# Nanobody variants against the lactose-specific phosphotransferase enzyme IIA component

A phenylalanine on a helix near the target's N-terminus marks this site, with side chains from the nanobody's CDR1, CDR2 and framework gathered around its ring. The target is the lactose-specific phosphotransferase enzyme IIA component from Eubacteriales. All structures and binding effects here are computed rather than measured, and may be mistaken.

Target sequence: MDYNTLAFSIIAEAGDAKSAAIEAARAALERDFAQAEACMEQCERSLSGAHQEQTDMLRAELSGNKQEVGLLMVHAQDHLSGAGLMRDMSGLIIELCKQIAKLEGEK

Starting nanobody, numbered sequentially along the chain: QLQLVESGGGLVQAGGSMRLSCAASGSVADHLMGWHRQAPGKQRELVAAIWLGYISYDDSVKGRFTISRDNTKNTVYLQMNSLKVEDTAVYYCARLADEDEGYNYWGQGTQVTVSS

Computed backbone of the complex, before any changes:
């Protein structure tokens, strides 16, 4: 897989992970915690795919197939980082939604 | 909401050619556009991508497939030549997340079946 194809693939998987994390938070706001969990599982699968591709890139560099870092790969790494942040924030949002639901049930 | 509609799929004999089209309801000109495919029982994989002047292809399709776009028609194409049975899959058009939009947009897909 060439360097640009790897970058595009990382972008695709990071975008899917972001979408799933946001959908998980929206599900939790509607108190659909089963759907929130399913969306977070999808998010983790997409992040795992992107991390594997990042590992493949590092493996290629270590074997002497170095590439100049271009803006496309920087863009890909930015989206991957953002997807990880969104995953973490959606996890916190889901936990807050569970606490709110518990408090509403105690009223 | 951006809409992406793929067309042009169908049944073709090995060695044949086929052109897929992806009509977008919005601009494709400055966006990261891609074709992906998903064969039965497999994960969706990137086939070809275009962003500004950069073009990339998966190794399995290099030299056989060509991605292009017509910005005046908001349409992205995938020309597929020298088709193999292994190219059988559902092909999806995507507008991938960029600095303007953090989400991917996917079409519903078009089936390509290559018979021997």
């Amino acid at each position: 897989m060439d360097y640009n194809t790897l970058a595009f693939s990382i972008i695709a998987e990071a975008g899917d992970a972001k979408s799933a994390a946001i959908e998980a938070a929206r599900a939790a706001l509607e108190r659909d915690f089963a759907q929130a969990e399913a969306c977070m599982e999808q998010c983790e699968r997409s992040l795992s795919g992107a991390h594997q591709e990042q590992t493949d890139m590092l493996r290629a560099e270590l074997s002497g197939n170095k590439q100049e870092v271009g803006l496309l790969m920087v863009h890909a790494q930015d989206h991957l980082s953002g997807a990880g942040l969104m995953r973490d924030m959606s996890g916190l949002i889901i936990e807050l939604c569970k606490q709110i639901a518990k408090l509403e049930g105690e009223k | 909401q951006l809409q992406l509609v793929e067309s042009g799929g169908g049944l073709v004999q090995a060695g044949g050619s086929m052109r897929l089209s992806c009509a977008a309801s919005g601009s494709v000109a400055d966006h990261l556009m891609g074709w992906h495919r998903q064969a039965p029982g497999k994960q969706r994989e990137l086939v070809a991508a275009i962003w500004l002047g950069y073009i990339s292809y998966d190794d399995s399709v290099k030299g056989r497939f060509t991605i292009s776009r017509d910005n005046t028609k908001n349409t992205v194409y995938l020309q597929m030549n020298s088709l193999k049975v292994e190219d059988t899959a559902v092909y999806y058009c995507a507008r991938l997340a960029d600095e303007d939009e953090g989400y991917n947009y996917w079409g519903q897909g078009t089936q390509v079946t290559v018979s021997s």

At the start, binder L32, L46, A49, W51 and S56 surround that phenylalanine, target F8. CDR3 follows the same helix from target A12 to I22.

1. The predicted effect of A49W/W51V on binding, judged against the starting design, is a reduction. Both original CDR2 residues touch target F8, and W51 also reaches target L72. The variant cannot be placed reliably on the target. Moving the bulk from position 51 to 49 may spoil the fit around F8, but neither replacement is tested alone.

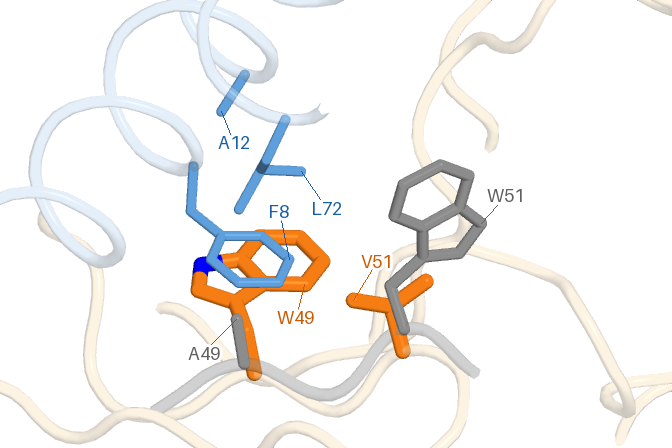
A49W/W51V near target F8, A12 and L72, with old side chains gray, new ones orange and target residues blue. Each close-up shows one of several predicted models, with close polar atoms joined by dashes; the description keeps to bonds found in a majority of the models.

2. What E99Y does to predicted binding is leave it about as is. The CDR3 glutamate only grazes target H75 and H79, whereas tyrosine rests against H75 and hydrogen-bonds to it. Binder A97 gains contacts with both histidines, and binder D59 loses its hydrogen bond to target M1. The added contacts bring no clear benefit, so the starting design is kept.

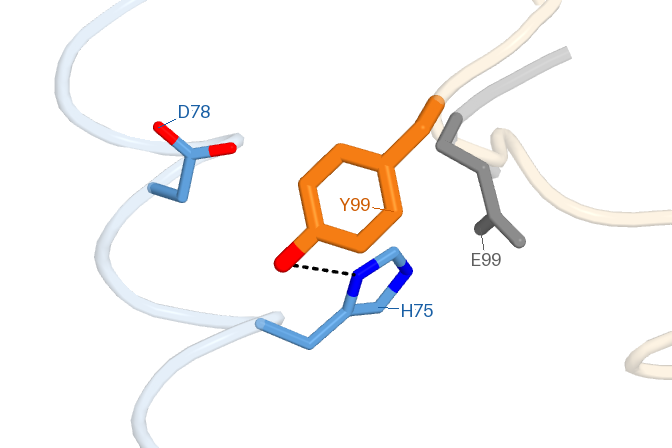
E99Y beside target H75 and D78.

3. As far as binding the target goes, W51H/S56Y is predicted to be detrimental. It shrinks the ring lying against target F8 and L72, and puts a large ring where serine hydrogen-bonds to target T5. No dependable model of the complex results. Lost nonpolar surface, crowding or both could be responsible.

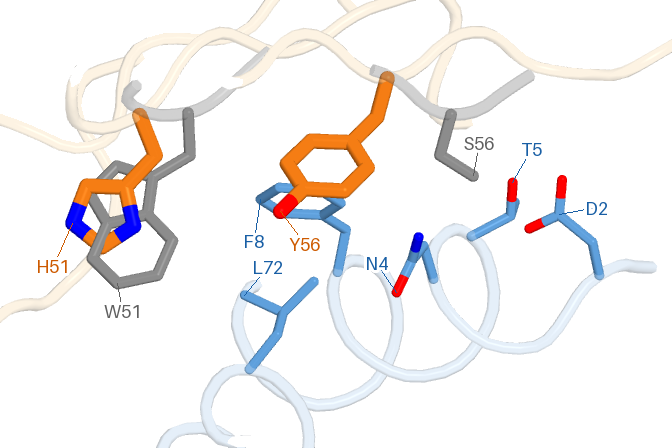
W51H/S56Y with target N4, T5, F8 and L72.

4. Following S56K/E99G, modelled binding is essentially unaltered, although the binder shifts position. Lysine trades serine's hydrogen bonds with target T5 for one with S9 and salt bridges with E13 and E53, while binder G99 stays peripheral. Elsewhere, binder H36 gains a hydrogen bond to target D16, but binder L32, L46 and Y57 each lose a contact. Gains and losses appear to cancel, and the pair is dropped.

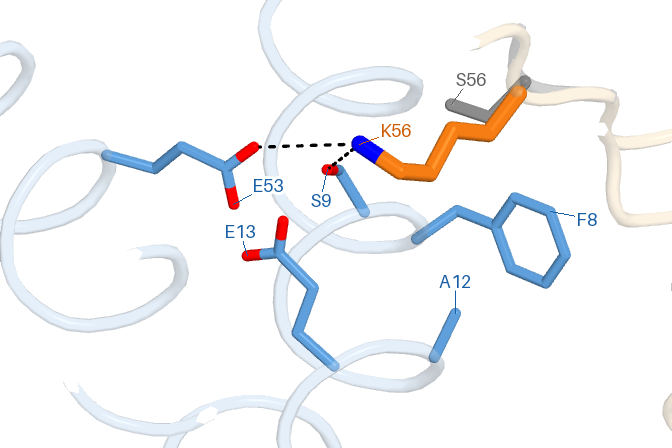
S56K with target F8, S9, E13 and E53, the old binder laid onto the new pose.

5. N104H is predicted to render the binder far less sticky toward the target. This CDR3 asparagine lies over target G15 and hydrogen-bonds to target D16 and the backbone of A12. Glycine leaves a shallow hollow on a helix, which a compact amide may fit better than a ring. The histidine variant's placement is too uncertain to check this.

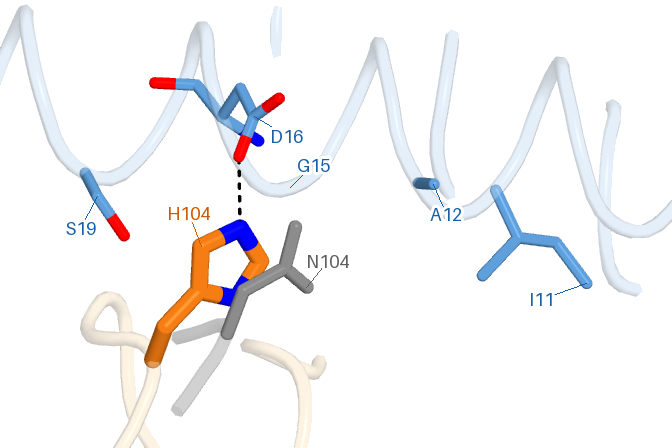
N104H at target A12, G15, D16 and S19.

6. S56T likely leaves complex formation unaffected, according to the prediction. Threonine keeps serine's packing against target N4, T5 and F8 and still hydrogen-bonds to T5, though no longer to its backbone. Binder D59 also lets go of target M1. The two small hydroxyl side chains seem interchangeable here, and serine stays.

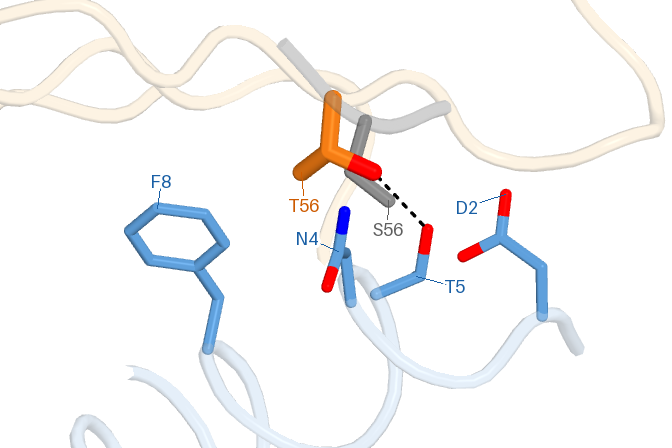
S56T next to target N4, T5 and F8.

7. The computed effect of A97S, judged against the best design so far, is neutral. In CDR3, alanine makes only glancing contact with target I11, G15 and H79, and serine adds a hydrogen bond to H79. That bond may only repay the cost of taking the hydroxyl out of water. It is not carried forward.

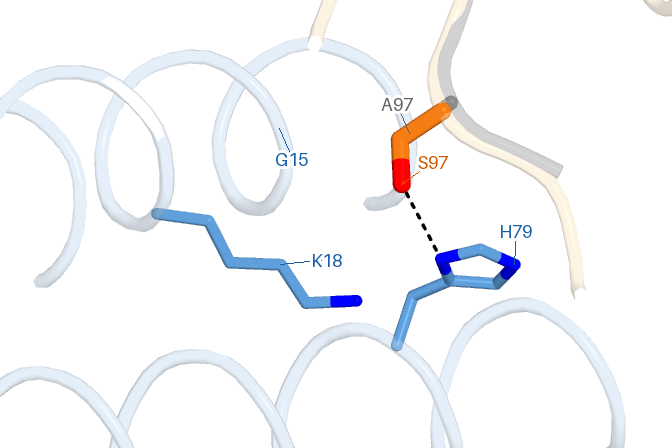
A97S among target G15, K18 and H79.

8. What E99S is expected to do to binding is leave it much the same. Serine, like glutamate, hardly reaches target H75 and H79, and binder S56 loses its contact with target N4. Together with the tyrosine and glycine variants, this suggests that neither size nor charge matters much at position 99. Glutamate is retained.

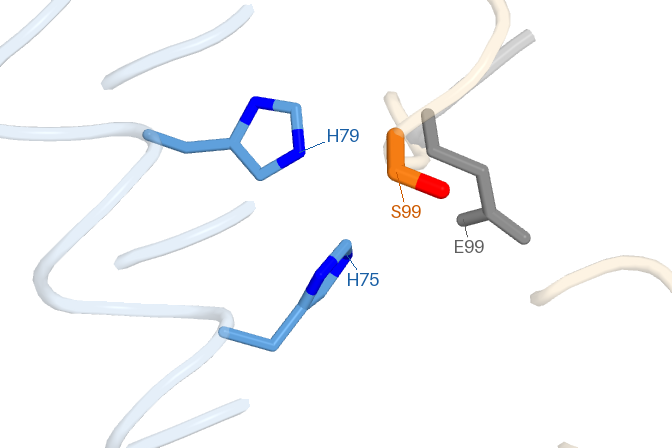
E99S near target H75 and H79.

9. For binding the target, D98L is predicted to be detrimental. The CDR3 aspartate only brushes target H75 and H79, and the leucine variant has no trustworthy bound model, so the contacts do not explain the loss. Aspartate may help shape the loop or suit an exposed position better.

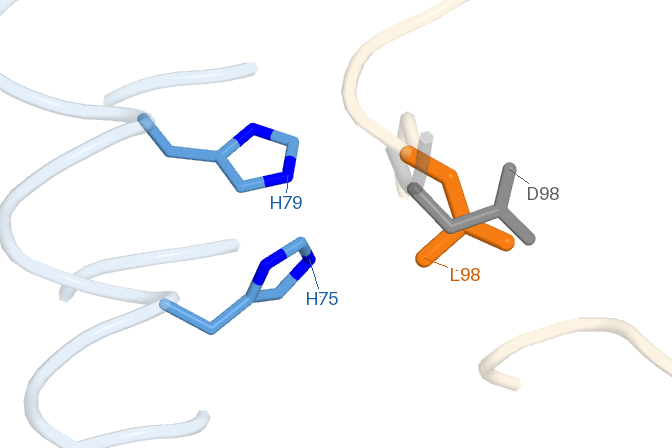
D98L near target H75 and H79.

10. Following N104L, predicted binding is reduced. Leucine is close to asparagine in size, but its side chain cannot hydrogen-bond to target A12 or D16. Its own contacts cannot be assigned with confidence, but the result suggests that filling the space over target G15 is not enough. The starting design remains the best so far.

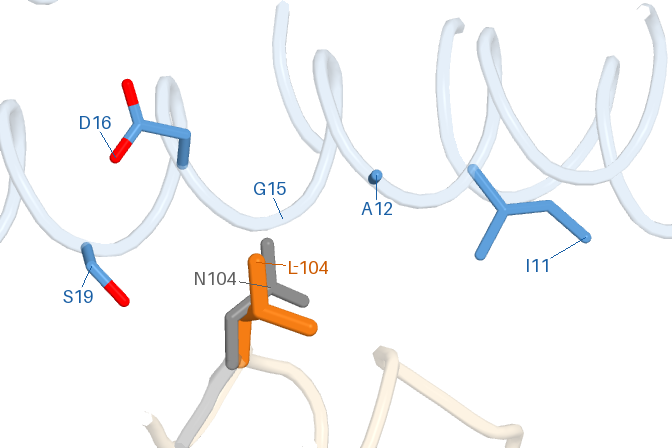
N104L at target A12, G15, D16 and S19.

11. S56G renders the binder far stickier toward the target in the prediction. Glycine gives up serine's hydrogen bonds to target T5 and most of its packing against N4, T5 and F8. In exchange, the backbone of binder I55 hydrogen-bonds to target N4. Removing the side chain plausibly lets the CDR2 backbone settle against the helix in a way that serine and larger residues do not. This becomes the best design so far.

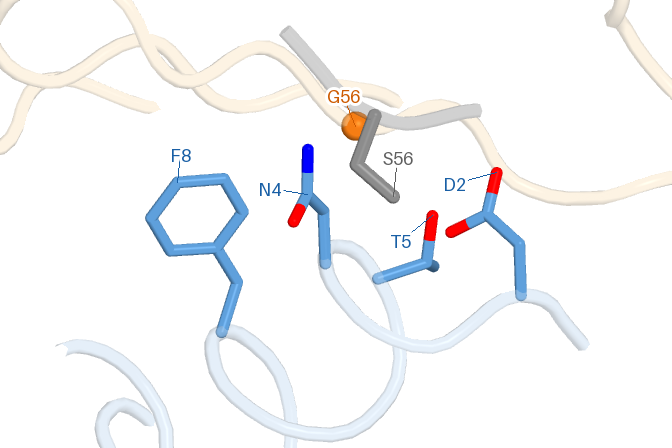
S56G next to target N4, T5 and F8.

12. G102P, added to the S56G design, is predicted to leave complex formation largely unaffected. The CDR3 glycine scarcely meets the target, whereas proline leans on target I22, and binder Y103 gains a hydrogen bond to target R26. The loop seems to tolerate the stiffer residue without profiting from it, and glycine stays.

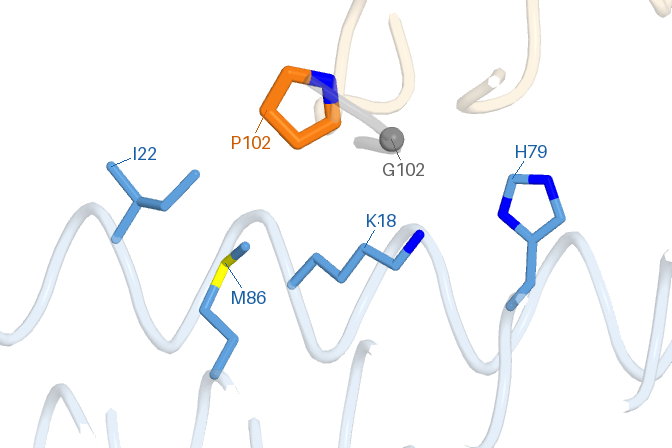
G102P with target K18, I22, H79 and M86.

13. The modelled effect of Y103Q on binding, against the best design so far, is neutral. The CDR3 tyrosine lies against target K18 and I22, and glutamine against target S19 and I22. An aromatic ring appears unnecessary for covering I22, but the replacement is not kept.

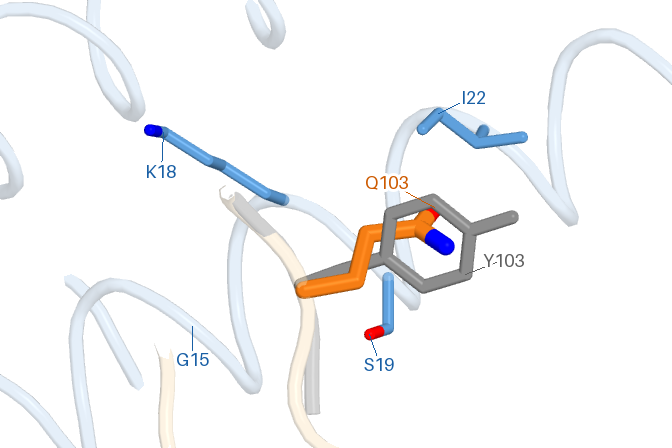
Y103Q along target K18, S19 and I22.

14. What L32I/Y103R does to predicted binding is strengthen it. In CDR1, isoleucine touches target F8 and I11 just as leucine does. Arginine keeps tyrosine's contact with target I22, loses that with K18 and adds a salt bridge to E23, despite the nearby positive charge of target R26. The salt bridge is a plausible contributor, but so is a subtly better fit at position 32, and no variant separates them. Both replacements are carried forward.

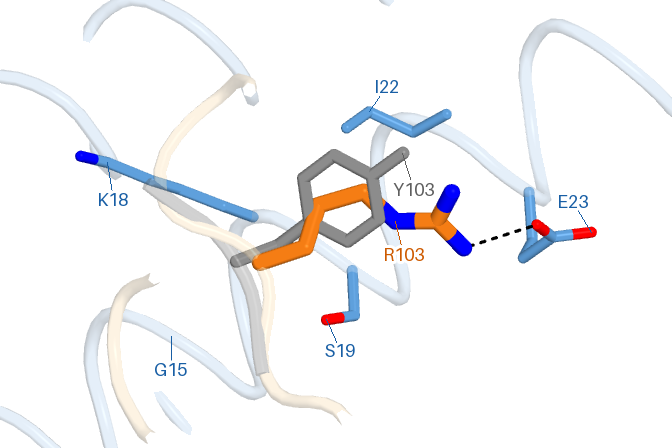
Y103R along target K18, S19, I22 and E23.

15. As far as computed binding goes, N104T is strongly detrimental. In this design, asparagine makes its contacts with target A12, G15 and D16, and its backbone also hydrogen-bonds to target S19. The shorter, branched threonine makes none of these hydrogen bonds and only skims G15 and S19. New contacts from binder L96 and A97 apparently cannot compensate, so asparagine stays.

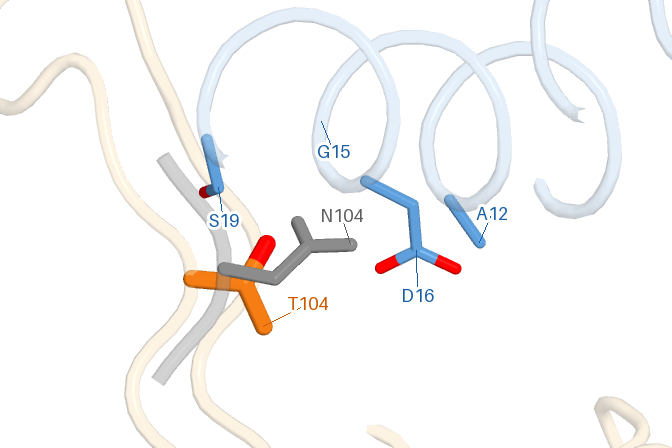
N104T at target A12, G15, D16 and S19.

16. Following E101T, predicted binding is enhanced. The CDR3 glutamate rests against target I22, whereas threonine hydrogen-bonds through its backbone to target K18. Binder N104 also gains packing against target D16. Because the new bond comes from the main chain, the benefit may lie in how the loop sits rather than in the hydroxyl itself. E101T joins the best design so far.

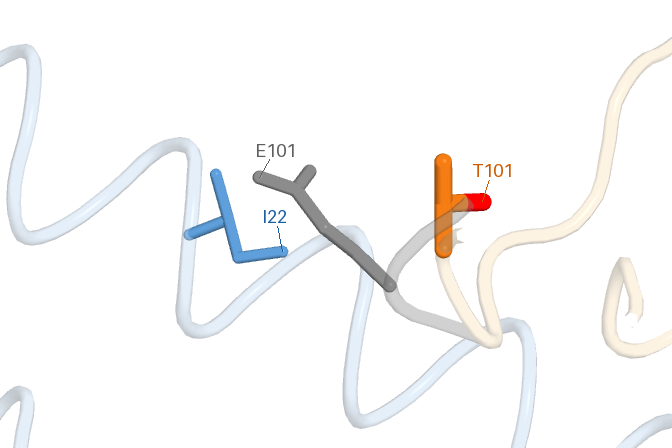
E101T beside target I22.

17. I50F/N104H is expected to make the binder far less sticky toward the target. In CDR2, position 50 has little contact with target F8 before or after. Histidine keeps the hydrogen bonds to target A12 and D16, but loses the backbone bond to S19 and packs against A12 instead of G15 and D16. Binder residues 99 to 101 gain backbone hydrogen bonds, while binder L46, L96 and A97 lose packing. Variant 5 points to histidine as the likely cause, though I50F may contribute. Neither is kept.

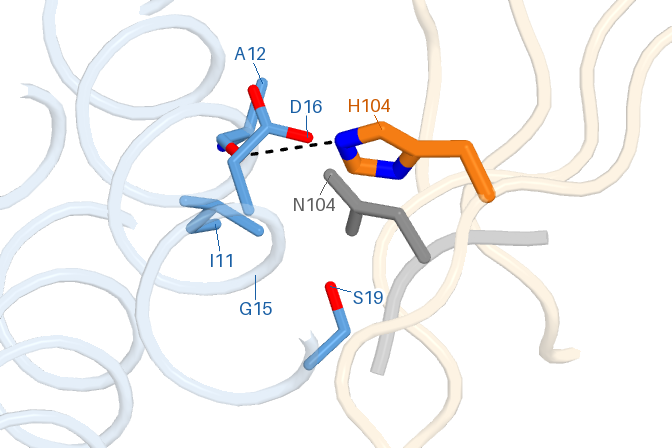
N104H with target I11, A12, G15, D16 and S19.

The best design overall carries L32I/S56G/E101T/Y103R and is predicted to bind far better than the start, with a confidently modelled interface.

Final sequence: QLQLVESGGGLVQAGGSMRLSCAASGSVADHIMGWHRQAPGKQRELVAAIWLGYIGYDDSVKGRFTISRDNTKNTVYLQMNSLKVEDTAVYYCARLADEDTGRNYWGQGTQVTVSS

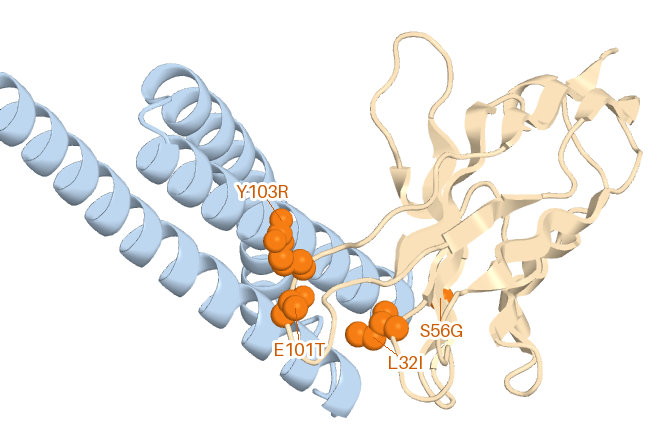
The final complex, with the target pale blue, the binder pale orange and side chains that differ from the start as orange spheres.

The predictions favor a binder that surrounds target F8 with nonpolar and aromatic side chains, here I32, L46, A49, W51 and Y54. Beside that cluster they favor glycine at binder position 56, with the flanking backbone hydrogen-bonding to target N4 and T5. Farther along the helix they favor asparagine at binder position 104, lying over target G15 and linking A12, D16 and S19. Binder T101 is also preferred, as is R103 reaching target E23, at least when paired with I32.

The binder replacements to avoid, on these predictions, are histidine, leucine or threonine at 104, leucine at 98, and pairs that shrink W51 while adding bulk at 49 or 56. Binder positions 97, 99 and 102 tolerate the changes tried, but extra contacts from them bring no clear predicted gain.